Scientist: The target is a bacterial blue (type 1) copper domain-containing protein: MIRREWQAVAIAGAVLLAACGGGAGSGAAGGGDAGAGAGTSTTIVGLDTMKFNPETITVKAGAPVKITFKNAGMLPHDLVTEGGTRNAKLVNIGAGKEQAGTFMAPKPGTYAIVCTQPGHTEAGMVAKITVE

The starting nanobody, numbered sequentially along its chain, is: QLQLVESGGGLVQAGGSMRLSCAASGSIINDVLGWHRQAPGKQRELVAAIIRTELYYDDSVKGRFTISRDNTKNTVYLQMNSLKVEDTAVYYCARIVLYEDSQERYWGQGTQVTVSS

Predicted structure:
């Protein structure tokens, strides 16, 4: 049904940031689709168990993180990152739907992902981004 | 095995009402239950869902459809009022059994609802 939207989301890739070369920025993909390859592109699934899967993601600092959120349940779920210089804010994602957003950390550390549907964070619907 | 058996579909005139039932094998008290529909040429889409006291309705049916359940009969219902021709579809009962870190989805065979003008 929403095939066209997933294609639009099929990004983009961060066209940019291929910056880091060599041993230091080994995650960098020069040119072209660098962000897509070099940064991180990850998929997180929302479940009606009130959990994200996976609950922890580890990424390298210095590059954007593309997060694709898929709702595998029947209840609506959100994926909202916190603390970034750029945050994903994927809200009211319905059953079987998906959407992508970008997270950018200001520094290494641990950053939260929460579902902001009423009661879902309190029920344990949280995850973490560890930026190293 | 987990089974879901829908009933109550059929032909109804626009503006009319119809109630779908879905009998489940085994207890449904901790499950997510819902109704999906699939119109010809379209993808299956969620209509309504219920878990404990949390209810969800697609915007196209809010105010017209009501999902409910009877845990003593392990049955979920969809009351459909003010039916429109665009509600014509095969309606599927769905059940998500929740485990600690995972879930499993089960489907019924579907029941046809046809709304005539």

Colleague: Every structure and outcome here comes from computational prediction, with nothing measured in a lab.

Scientist: Would Y56N in CDR2 be a step backward for this binder?

Colleague: No, a predicted step forward, and it becomes the current lead. Tyrosine rests against target P76. In a shifted pose, asparagine keeps that contact and adds a hydrogen bond to the backbone of target M74, which probably explains the gain.

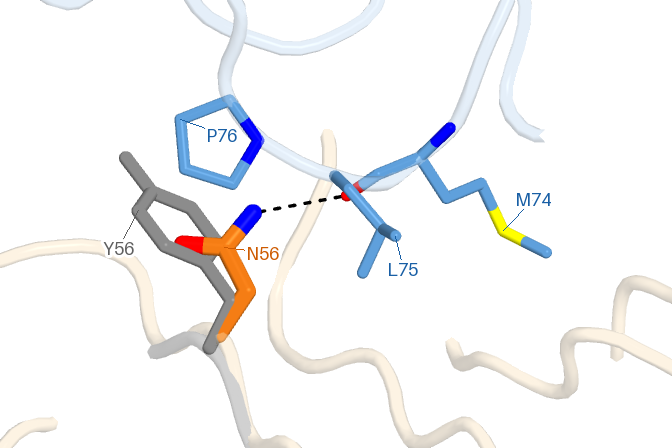
Y56N near target M74, L75 and P76, with the old side chain gray, the new one orange and target residues blue. Only one of the repeated predictions is pictured each time, with dashes for its possible hydrogen bonds; the description keeps to bonds found in a majority of the models.

Scientist: Does Q103L in CDR3 reduce the binder's hold on the target?

Colleague: Yes, the predicted hold is greatly reduced. Glutamine touches target L47 and hydrogen-bonds to the backbone of target D48 and A72. Leucine's side chain cannot make those bonds, which may be why no reliable pose emerges.

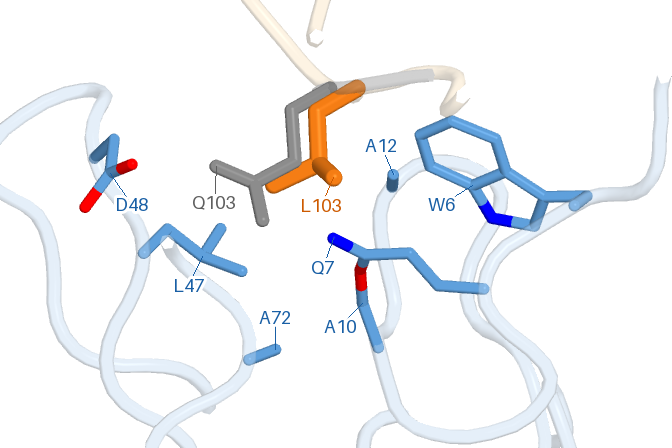
Q103L near target L47, D48 and A72.

Scientist: Characterise the binding outcome of A49T in CDR2.

Colleague: Severely impaired binding is predicted, with no trustworthy placement of the binder. Alanine's methyl group sits against target M74, and threonine's branched, partly polar side chain probably crowds that spot.

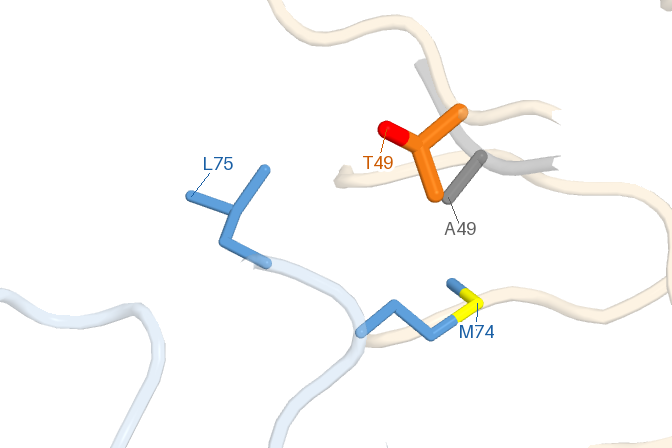
A49T beside target M74 and L75.

Scientist: Would N56M set the current lead back?

Colleague: Yes, predicted binding worsens sharply, and the pose becomes uncertain. Methionine offers neither asparagine's hydrogen bond to target M74 nor the flat ring that tyrosine lays against target P76. A flexible nonpolar chain seems a poor substitute for either.

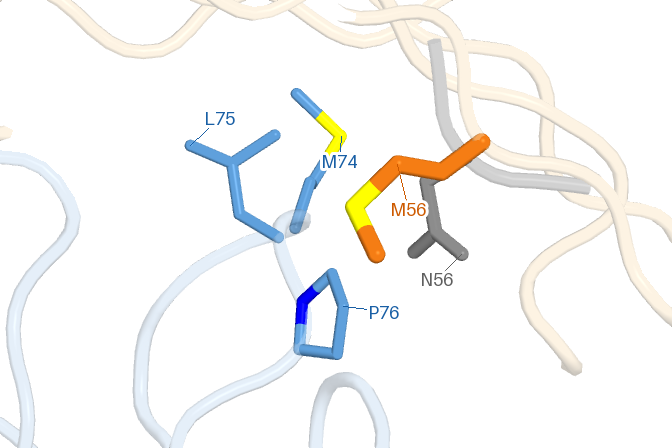
N56M with target M74, L75 and P76.

Scientist: Does G34M in CDR1 loosen the hold?

Colleague: Yes, the modelled hold is far weaker, without a dependable pose. Glycine only grazes target M74, but having no side chain, it may leave room that the target needs and a methionine would fill.

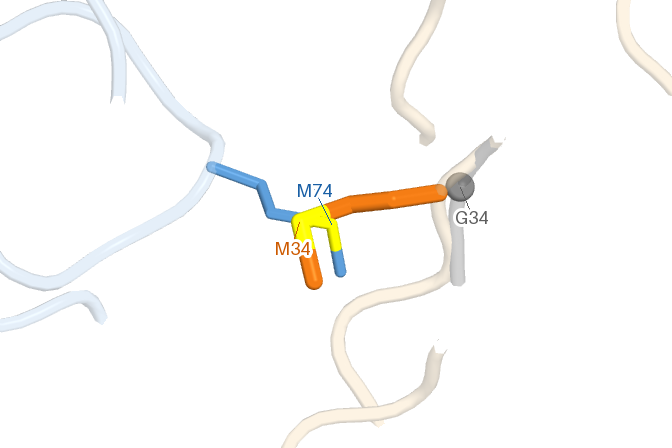
G34M next to target M74.

Scientist: How would you characterise R105W in CDR3?

Colleague: Improved binding is predicted, so it joins Y56N in the current lead. Arginine hydrogen-bonds to the backbone of target A72. As the pose shifts, tryptophan retains a bond there and also lies against target G73 and M74. Its broad ring plausibly suits the surface that a glycine leaves exposed.

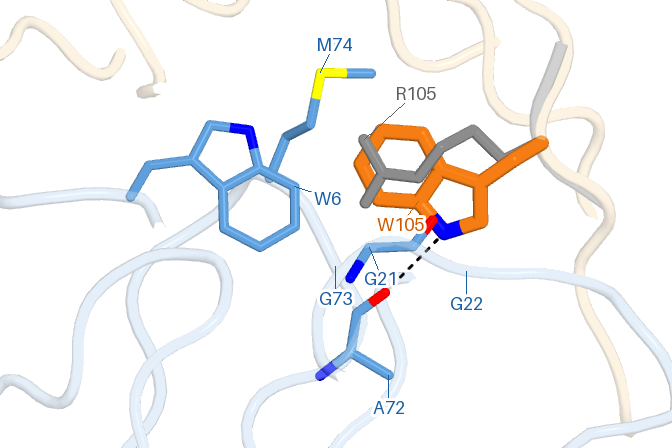
R105W near target A72, G73 and M74.

Scientist: Would Q103T be a step backward?

Colleague: Yes, a large one in the prediction, leaving no convincing pose. Threonine is polar but shorter than glutamine, so it probably cannot reach the backbone of both target D48 and A72.

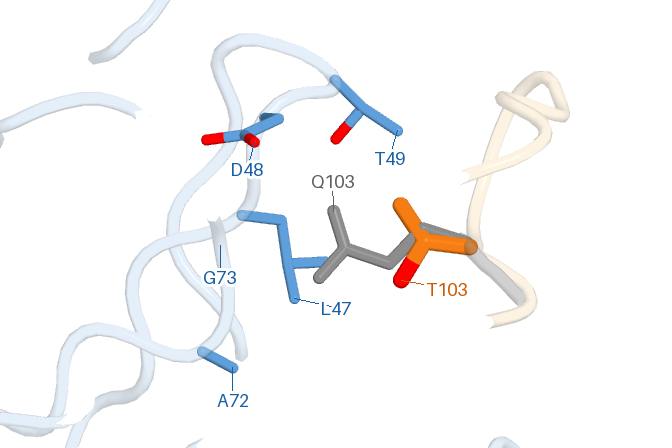
Q103T with target L47, D48 and A72.

Scientist: Does E104R in CDR3 weaken the binder's grip?

Colleague: Yes, the computed grip weakens. The charge reverses and the pose moves, but neither glutamate nor arginine touches the target consistently, so the contacts don't explain the loss.

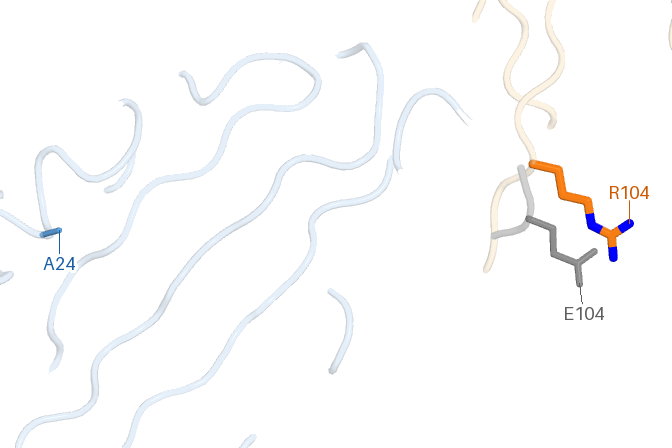
E104R shown with target A24.

Scientist: Describe the binding outcome of W105L.

Colleague: Much poorer binding is expected. The binder shifts, and leucine makes no lasting contact where tryptophan engages target A72, G73 and M74. Being hydrophobic is apparently not enough here.

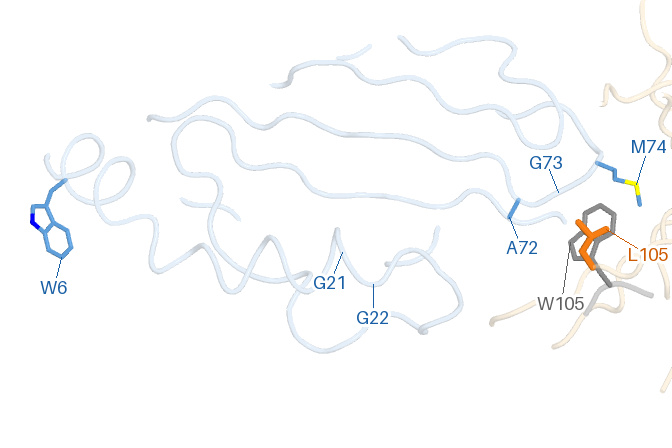
W105L shown with target A72, G73 and M74.

Scientist: Would W105V move the binder backward?

Colleague: Yes, predicted binding falls steeply. In an altered pose, valine merely brushes target A72. Like leucine, it lacks the reach and the side-chain hydrogen-bond donor that arginine and tryptophan share, and either could matter.

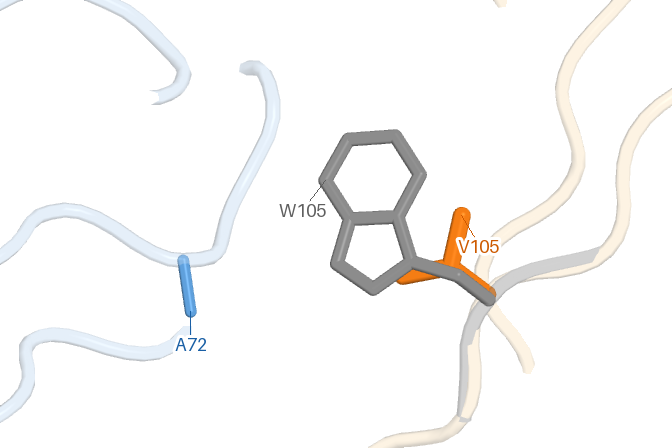
W105V beside target A72.

Scientist: Does I96Y in CDR3 reduce the hold?

Colleague: Yes, the predicted hold drops greatly, and the binder cannot be placed reliably. Isoleucine fits against target G73 and M74, where tyrosine's ring is probably too bulky.

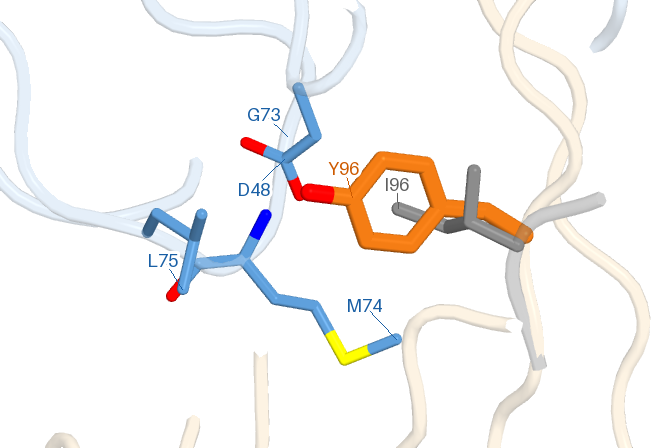
I96Y near target D48, G73, M74 and L75.

Scientist: Characterise the outcome of V32K in CDR1.

Colleague: Heavily impaired binding is predicted, with no credible pose. Valine nestles against target D48 and M74. Lysine might seem a partner for the aspartate, but its long, charged chain likely fits badly beside the methionine.

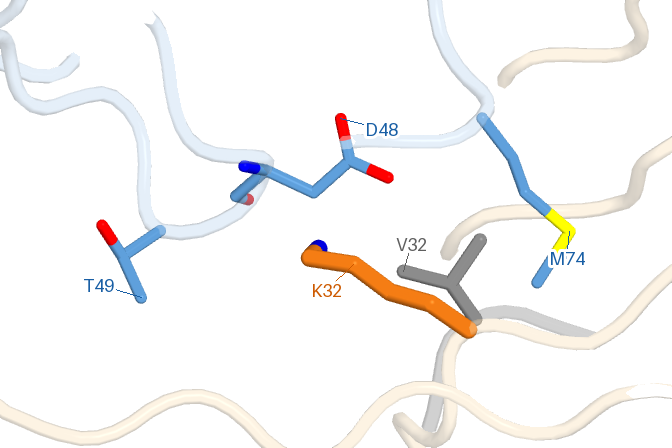
V32K with target D48, T49 and M74.

Scientist: Would I96E be a setback?

Colleague: Yes, modelled binding is far worse. Isoleucine's contacts with target G73 and M74 give way to a glutamate pressed against target D48, where the two negative charges presumably repel. The shifted pose gains a backbone hydrogen bond from binder E100 to target K51, which evidently doesn't compensate.

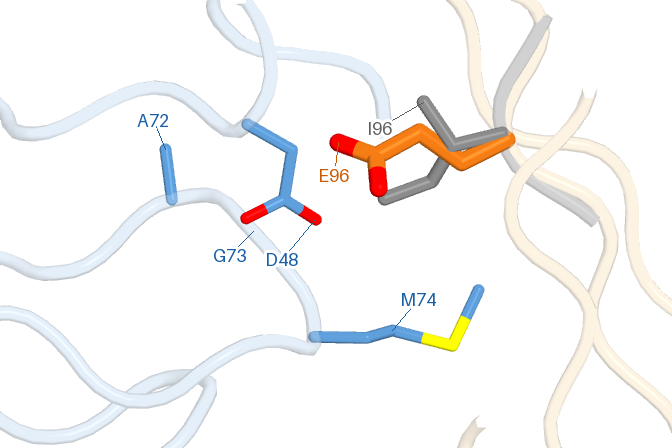
I96E near target D48, G73 and M74.

Scientist: Does I51L in CDR2 loosen the binder's hold?

Colleague: No, the predicted hold becomes firmer, and the current lead now carries it with Y56N and R105W. Both isomers touch target L75, so the contacts alone don't explain the gain. The pose shifts, and leucine's different branching may fit that nonpolar neighbour better.

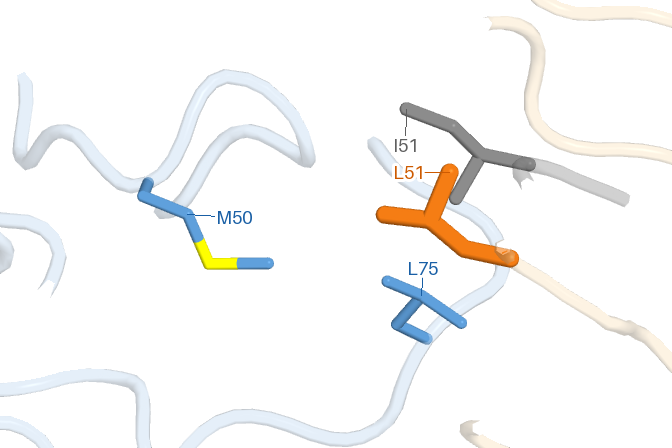
I51L with target M50 and L75.

Scientist: What is the binding outcome of Q103Y?

Colleague: Greatly impaired binding, by prediction. Tyrosine lies against target L47 and T49 but makes neither of glutamine's hydrogen bonds. As the pose moves, binder I96 loses target G73, binder L98 loses target D48, and binder W105 loses its bond to target A72. This suggests that glutamine positions much of CDR3.

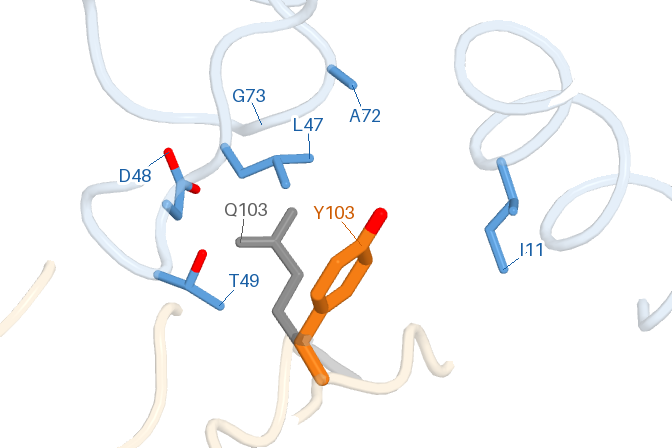
Q103Y near target L47, D48, T49 and A72.

Scientist: Would L98I in CDR3 be a step backward?

Colleague: Yes, predicted binding worsens. Leucine touches target D48 and T49, whereas isoleucine keeps only the latter. Branching nearer the backbone may draw its bulk away from the aspartate.

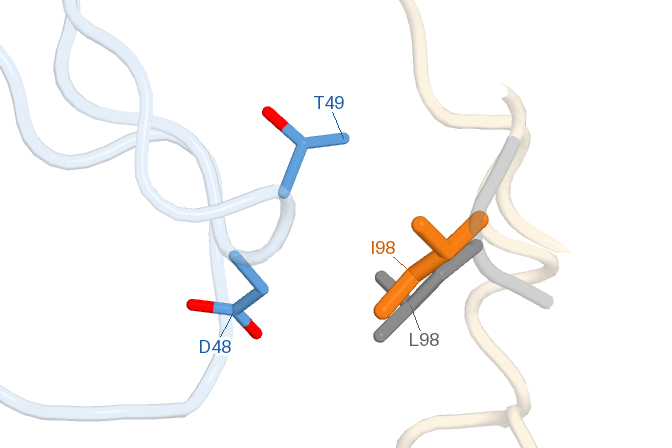
L98I beside target D48 and T49.

Scientist: Does I96A weaken the hold?

Colleague: Yes, the computed hold is much weaker. Alanine loses target G73 and scarcely reaches target M74. The pose changes, and binder Q103 and W105 both lose their hydrogen bonds to target A72, so isoleucine's bulk probably helps seat the loop.

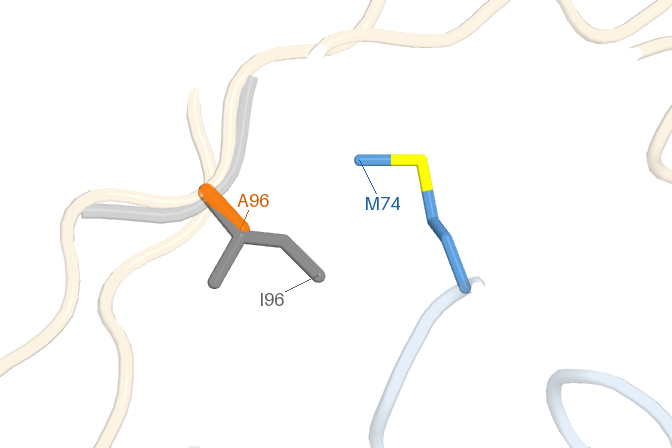
I96A next to target M74.

Scientist: Characterise the binding outcome of I96L.

Colleague: Essentially unchanged binding is predicted, and the current lead keeps isoleucine. Leucine leans on target D48 instead of target G73 and M74, and binder W105 loses its bond to target A72. That bond seems dispensable here, perhaps because a nonpolar side chain of the same size still supports the loop.

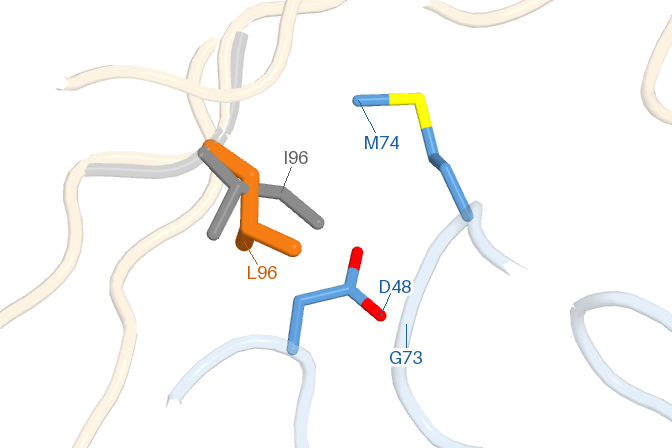
I96L with target D48, G73 and M74.

Scientist: Which variant is best overall?

Colleague: The one combining I51L, Y56N and R105W, predicted to bind far better than the start and modelled with a confident interface: QLQLVESGGGLVQAGGSMRLSCAASGSIINDVLGWHRQAPGKQRELVAAILRTELNYDDSVKGRFTISRDNTKNTVYLQMNSLKVEDTAVYYCARIVLYEDSQEWYWGQGTQVTVSS

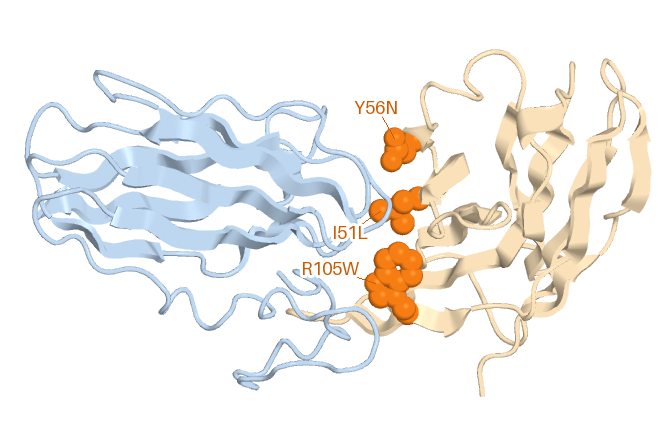
The final complex, with the target pale blue, the binder pale orange and the side chains from I51L, Y56N and R105W as orange spheres.

Scientist: What does this target want from a binder?

Colleague: The predictions favor a close, mostly nonpolar fit around target M74, supplied by binder V32, H36, L46, A49, A94, I96 and W105. Beside it, binder L51 covers target L75, and binder L98 covers target D48 and T49. They also favor well-placed hydrogen bonds: binder Q103 to the backbone of target D48 and A72, and binder N56 to that of target M74. Binder E54 bonds to target H120, though no variant tests it.

On the binder, that means keeping 34 and 49 tiny, with valine at 32, leucine at 51 and 98, asparagine at 56, isoleucine or leucine at 96, glutamine at 103 and tryptophan at 105. The predictions argue against lysine at 32, methionine at 56, arginine at 104, shorter aliphatic chains at 105, and acidic, much larger or much smaller side chains at 96.